The starting design is a 126-residue nanobody modelled against a polymerase nucleotidyl transferase domain-containing protein from the Terrabacteria group.

Target: MIKGSIMKLKQLLFKKRKEILRIAAKHGAYNIRIFGSVARGEDNENSDIDFLIDYDLSKTSSWFPMGLIVELETLLKHKVDIATDDSLHEFIRDKILEEAIKL

Starting design: QVQLVESGGALVQPGGSLRLSCAASGFTDTIVIMRWYRQAPGKEREWVAAIQIRNGRTTYEDSVKGRFTISRDDARNTVYLQMNSLKPEDTAVYYCAAITTRYKYDGGLLLYEFHWGQGTQVTVSS

Backbone model:
């Protein structure tokens, strides 16, 4: 049950799940997960939204991932950061993968 | 910072071959994807080929499939574009680009950045 009038970003992301997944697929991204403060429930109204994604290189736009970031920021009205499994530093990889929440 | 230097551009005859090199220096461990782009006179820069550094997967723009091959050496600091069966429409300045990450301290977030070389001229004409 959603408490109060202020929605946590996790709840916003699941409310907009279908549109987020549609935008991601348009840019060649799939297996969309969230991590960081939003995944841990430690976010506030000014928090960045951190997505962990997989991508198909043959389907990405020539400006990937910037085109994806811009569309997601327009939809969500928050700063968006993108990470991929192949870009995670090994010392933090396991932590991020453990906290990640699939959309 | 990552710095990219392209080399190998030349004048070649139609049907000829050419191998371009993109030497990366600096914080090269941050590179996730290497791409080749090209820009013909009066046209917008267009994507040509890409390679994911960690897994070696490659992809190509349709007009170069079967003729161009992107690869890297074992040291992983240099990426090549082998161009075979060259056509006059392949004439362009060829640019190497690196998509890198930098570490953002607040949960291990990575930020993507683009870095470009200065370009190397390929001319295909009789």

Numbering is sequential along each chain, not an antibody scheme. The binder's CDR1 and CDR2 loops sit against the target stretch from Tyr55 to Ser62, with CDR2 also reaching Asp86. CDR3 spreads over target Trp63, Pro65 and the strand around Ile82. All structures and outcomes here are computed predictions, and none comes from an experiment.

## Variant 1: A50D

Binder Ala50, in CDR2, rests against target Leu57. With aspartate there, the design ranks lower than the start. The model finds no convincing placement for the binder, probably because a charged group is costly to bury against leucine.

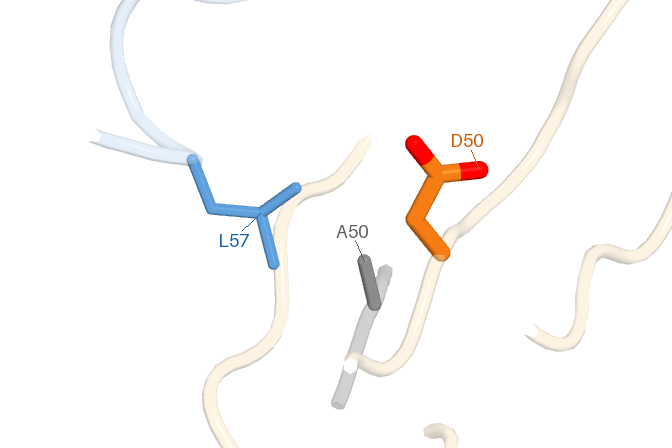
A50D beside target Leu57, with the old side chain gray, the new one orange and target residues blue. Throughout, dashed lines are the polar contacts of just the one model drawn; a bond that most other predictions lack is treated as absent in the text.

## Variant 2: T59D

This edit puts aspartate in place of CDR2's Thr59, which lies against target Leu57 and Ser58. Predicted binding is reduced, and the start remains the running best. The binder's position is again uncertain, suggesting that the Leu57 patch tolerates negative charge poorly.

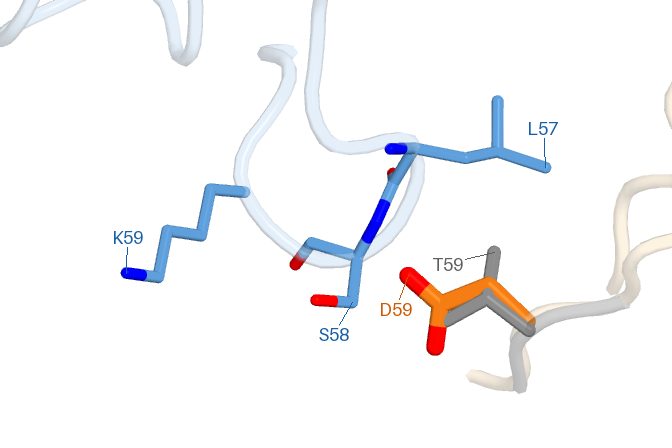
T59D laid onto the earlier design's pose, with target Leu57, Ser58 and Lys59.

## Variant 3: Y112W

Tryptophan replaces CDR3's Tyr112, which touches target Pro65 and Ile82 and hydrogen-bonds to Thr84 and Ser87. The edit is predicted to strengthen binding greatly and is carried forward.

Trp112 contacts target Pro65, Thr84 and Ser87, trading the old hydrogen bonds for one to the Ile82 backbone. Binder Ile33 also gains contact with target Phe64. The larger ring plausibly fills this site better, while its NH anchors it to the strand.

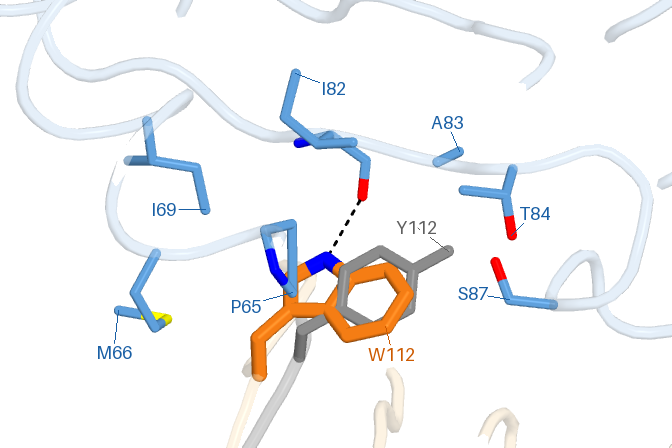
Y112W among target Pro65, Ile82, Thr84 and Ser87.

## Variant 4: L109R

CDR3's Leu109, now lying against target Lys79 and Asp81, becomes arginine. Predicted binding is essentially unchanged, so the running best stands. Arg109 forms salt bridges with target Asp48 and Asp81 but also sits near the positive Lys79. That repulsion, plus the cost of stripping water from charges, may cancel the benefit.

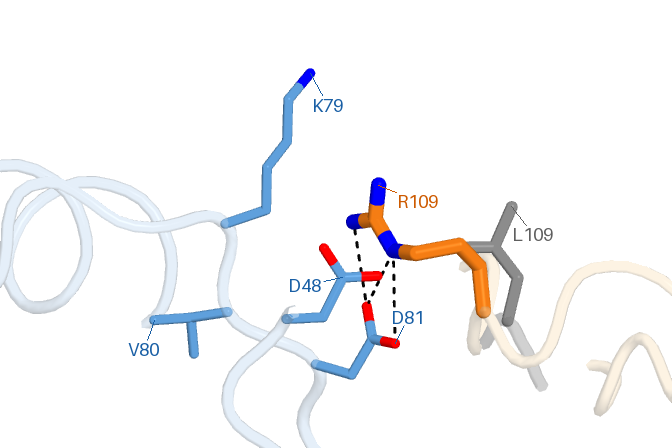
L109R near target Asp48, Lys79 and Asp81.

## Variant 5: I51D

Aspartate replaces CDR2's Ile51, which only grazes target Leu57. This variant is less likely to bind, by the model. Asp51 grazes the same residue, while binder Tyr103 gains a hydrogen bond to the target His89 backbone and binder Phe114 meets target Phe64. These contacts do not explain the drop; the charge may disturb the nanobody's own packing.

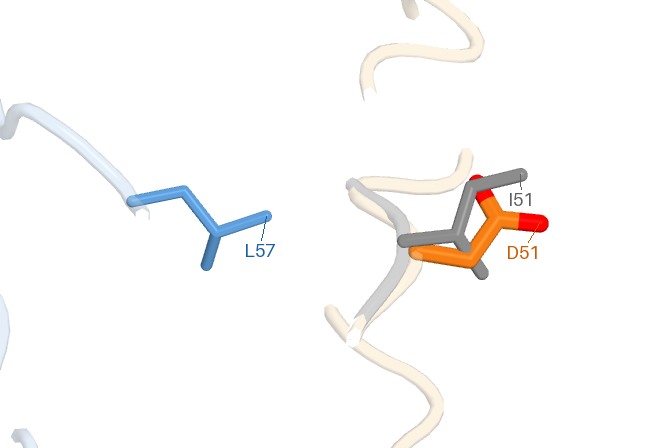
I51D and target Leu57.

## Variant 6: I33M and Q52N

CDR1's Ile33, touching target Tyr55, Leu57 and Phe64, becomes methionine. CDR2's Gln52, hydrogen-bonded to target Tyr55 and Asp86, becomes asparagine. The pair ranks far lower and yields no reliable bound arrangement. Flexible methionine may fit poorly, or the shorter asparagine may miss its partners, but the effects cannot be separated.

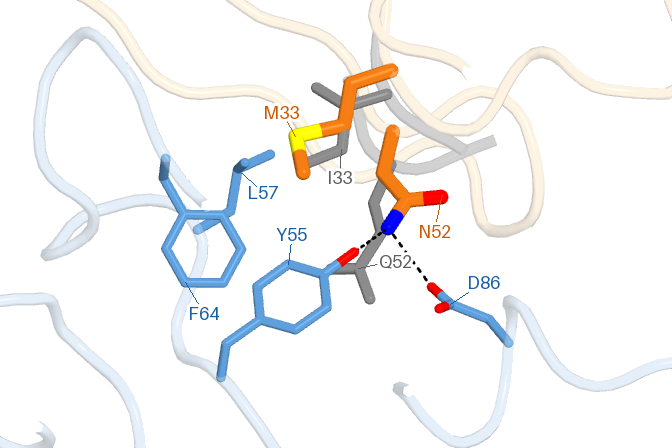
I33M and Q52N with target Tyr55, Leu57, Phe64 and Asp86.

## Variant 7: R35N and Y103H

Asparagine replaces CDR1's Arg35, which hydrogen-bonds to target Thr60 and the backbone of Ser61 and Ser62. Histidine replaces CDR3's Tyr103, which leans on target His89 and Ile92. Together they are predicted to diminish binding.

Asn35 holds no lasting contact, His103 only brushes the old partners, and binder Ile33 loses target Phe64. Losing arginine's hydrogen bonds is a plausible cause, though either edit could contribute.

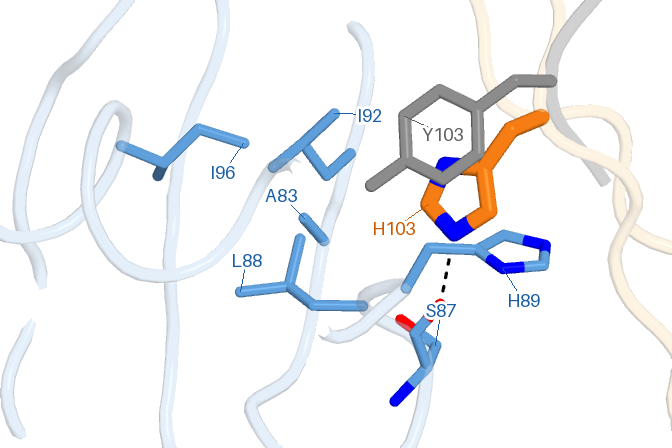
Y103H near target His89 and Ile92.

## Variant 8: L109R and L110I

In CDR3, Leu109, against target Lys79 and Asp81, again becomes arginine, while Leu110, against target Ala83, becomes isoleucine. Predicted binding is improved, and both edits enter the running best.

Arg109 bridges to target Asp48 and Asp81 as before. Ile110 lies along target Asp81, Ile82 and Ala83, and its backbone hydrogen-bonds to Asp81. Since L109R alone is neutral, the gain points to L110I, by itself or in combination. Isoleucine branches close to the backbone and favors an extended shape, which may suit lying beside a strand.

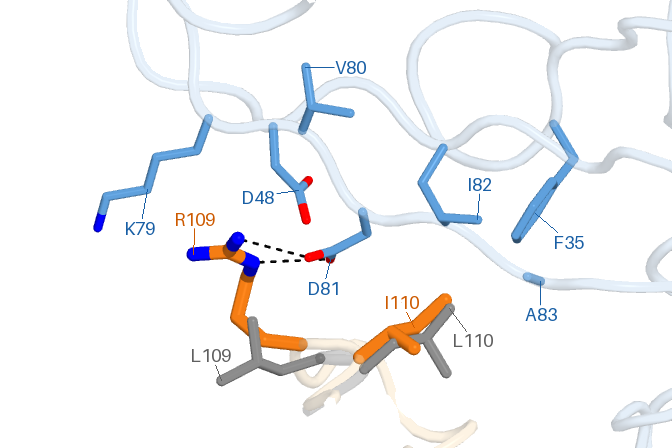
L109R and L110I with target Asp48 and Lys79 through Ala83.

## Variant 9: T101N and W112I

CDR3's Thr101, which skims target Ser87, becomes asparagine. Binder Trp112, which contacts target Pro65 and Thr84 and bonds to the Ile82 backbone, becomes isoleucine. By the model, the result is far less likely to bind.

Asn101 gains a hydrogen bond to target Ser87. Ile112 touches target Pro65 and Ile82 without the ring's hydrogen bond, and binder Arg35 loses its bond to target Thr60. Removing tryptophan is the likelier cause, although this pair does not isolate it.

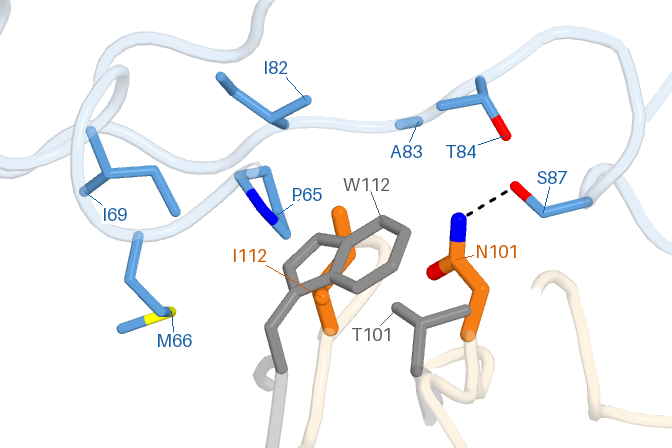
W112I and T101N with target Pro65, Ile82, Thr84 and Ser87.

## Variant 10: Q52I

Binder Gln52, hydrogen-bonded to target Tyr55 and Asp86, changes to isoleucine. The edit is predicted to weaken binding. Ile52 nestles against target Tyr55 and Leu57 but makes neither bond, and binder Ile33 loses target Phe64. Nonpolar contact apparently cannot substitute for the polar links here.

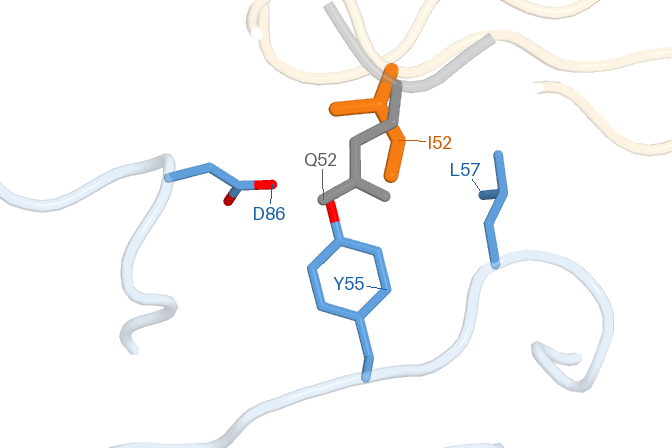
Q52I beside target Tyr55, Leu57 and Asp86.

## Variant 11: T30S and Q52R

CDR1's Thr30, which has no stable target contact, becomes serine, and binder Gln52, the partner of target Tyr55 and Asp86, becomes arginine. The variant ranks about level with the running best and is not kept.

Ser30 stays off the interface. Arg52 hydrogen-bonds to target Tyr55, including its backbone, and forms a salt bridge with Asp86. This suggests the position accepts a long polar side chain that reaches both partners.

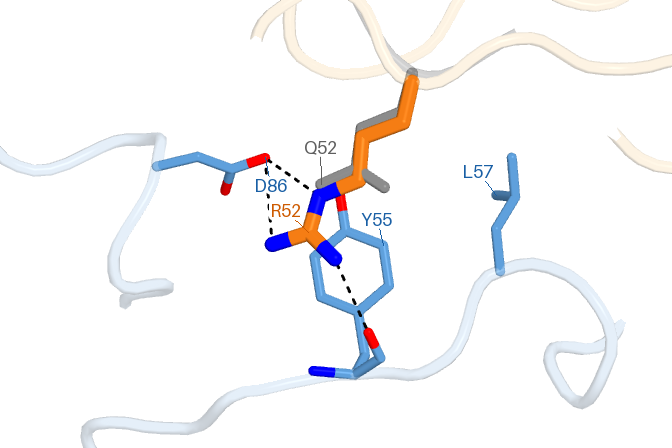
Q52R beside target Tyr55, Leu57 and Asp86.

## Variant 12: I99T

Threonine replaces CDR3's Ile99, which lightly touches target Phe64 and Pro65. The edit is predicted to boost binding and joins the running best.

Thr99 only grazes target Phe64, and binder Ile33 loses contact with that residue. Binder framework Tyr37 now presses against target Ser62, bonding to its side chain instead of its backbone. The smaller residue may let its neighbors settle differently, since its own contacts do not explain the gain.

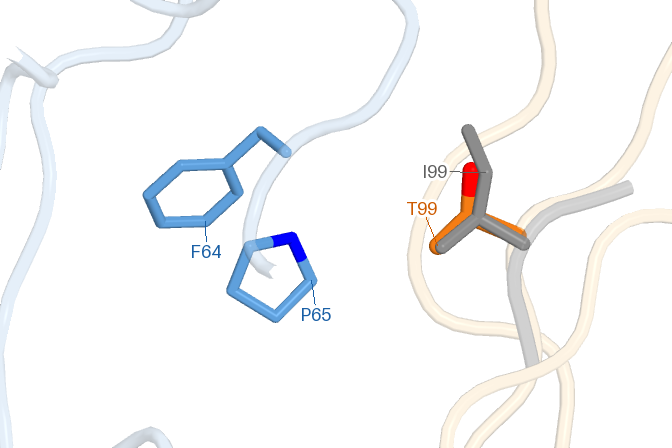
I99T near target Phe64 and Pro65.

## Variant 13: I110R

Binder Ile110, which runs along target Asp81 to Ala83, becomes arginine. The variant ranks lower. Arg110 keeps only target Ala83 and loses the backbone hydrogen bond to Asp81. Binder Arg109 loses its bridge to target Asp48, and binder Arg35 and Tyr37 lose bonds to target Ser62. Arginine, like leucine, lacks isoleucine's early branch and may follow the strand less closely.

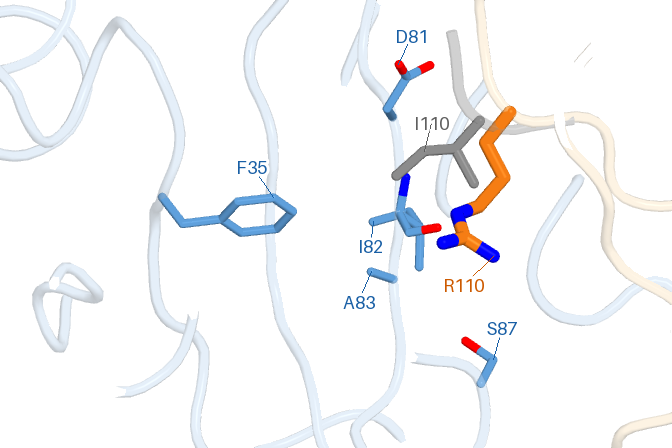
I110R with target Asp81, Ile82 and Ala83.

## Variant 14: F114E

Glutamate replaces CDR3's Phe114, which sits among target Trp63, Phe64 and Met66. Predicted binding is reduced. Glu114 merely brushes target Ser62, and binder Arg35 loses its bond to that residue's backbone. A carboxylate is probably a poor match for this aromatic, nonpolar patch.

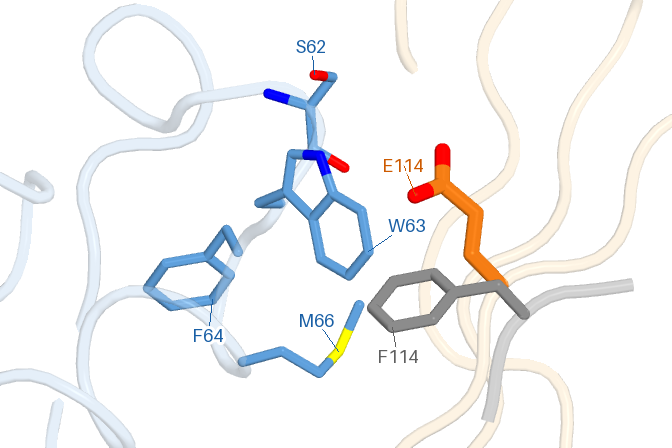
F114E with target Ser62, Trp63, Phe64 and Met66.

## Variant 15: R109G

Glycine removes the side chain of binder Arg109, which bridges to target Asp48 and Asp81 beside Lys79. Predicted binding is about the same, and the running best keeps arginine. Gly109 scarcely reaches target Lys79 and Asp81, and binder Ile110 loses contact with target Ile82. With leucine, arginine and glycine faring alike, these salt bridges seem to add little overall.

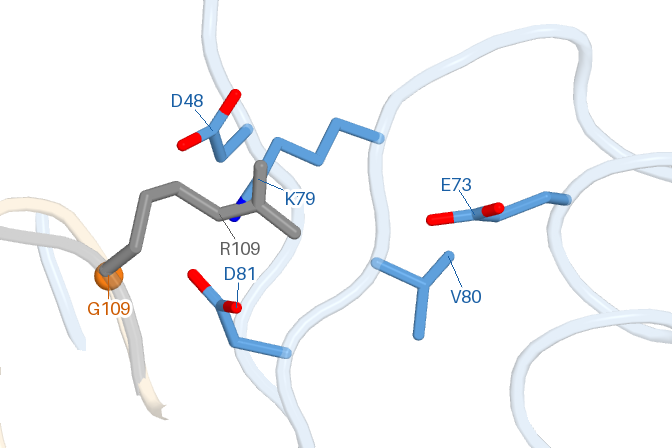
R109G near target Asp48, Lys79 and Asp81.

## Variant 16: W112L

Binder Trp112, set against target Pro65, Ile82 and Thr84, becomes leucine. The edit is predicted to weaken binding sharply. Leu112 retains only target Pro65, and the hydrogen bond to the Ile82 backbone disappears. This single edit isolates tryptophan's importance, which likely comes from combining a broad ring with a well-placed donor.

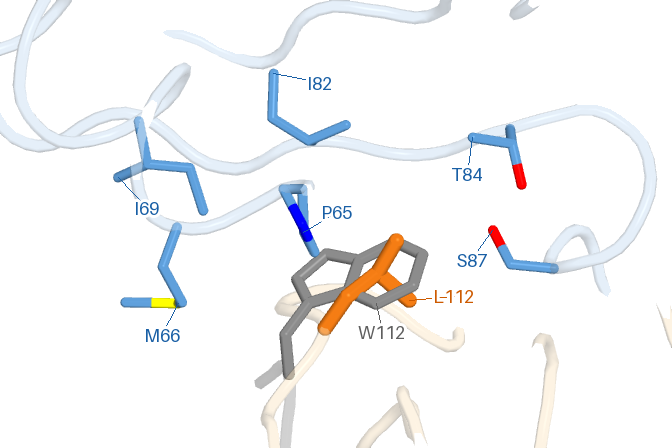
W112L among target Pro65, Ile82 and Thr84.

## Variant 17: R35G

Glycine replaces binder Arg35, which bonds to target Thr60 and the backbone of Ser61 and Ser62. The design ranks far lower. Gly35 makes no persistent contact, and binder Tyr37 loses its hydrogen bond to target Ser62. Arginine's reach and multiple donors appear to secure this loop in a way that neither glycine nor asparagine can.

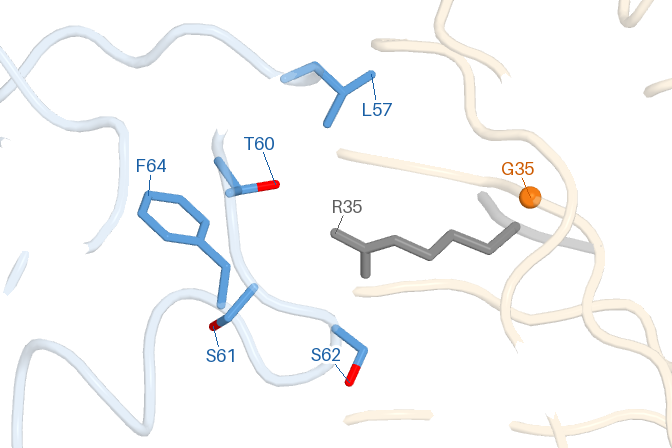
R35G with target Thr60, Ser61 and Ser62.

## The final design

The overall best is variant 12, carrying I99T, L109R, L110I and Y112W. It ranks far higher than the start, and its interface is predicted with confidence.

Final design: QVQLVESGGALVQPGGSLRLSCAASGFTDTIVIMRWYRQAPGKEREWVAAIQIRNGRTTYEDSVKGRFTISRDDARNTVYLQMNSLKPEDTAVYYCAATTTRYKYDGGRILWEFHWGQGTQVTVSS

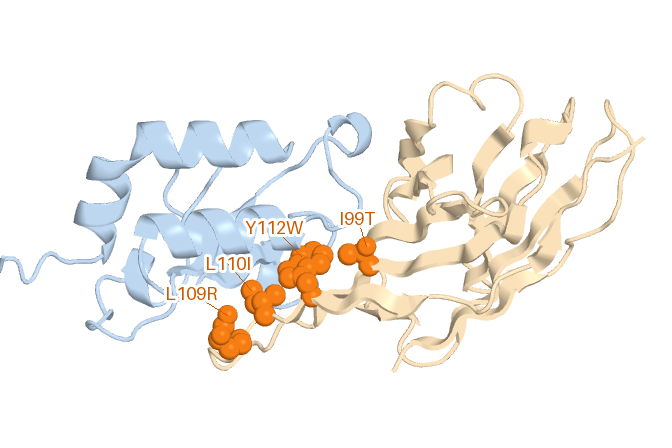
The final complex, with the target pale blue, the binder pale orange and the side chains from I99T, L109R, L110I and Y112W as orange spheres.

## What this target wants

The predictions most strongly favor tryptophan at binder position 112, against target Pro65 and Ile82, and arginine at binder position 35, bonding to the target's Thr60 to Ser62 loop. They also favor isoleucine at 110 along the target strand, a nonpolar ring at 114 beside target Trp63, and a long polar side chain at 52 reaching target Tyr55 and Asp86. Threonine is preferred to isoleucine at binder position 99, for unclear reasons, while 109 is tolerant.

By the model, a binder should avoid aspartate at 50, 51 and 59, near target Leu57, as well as glutamate at 114 and arginine at 110. Above all, it should avoid trading Trp112 for a smaller aliphatic residue or removing the side chain of Arg35.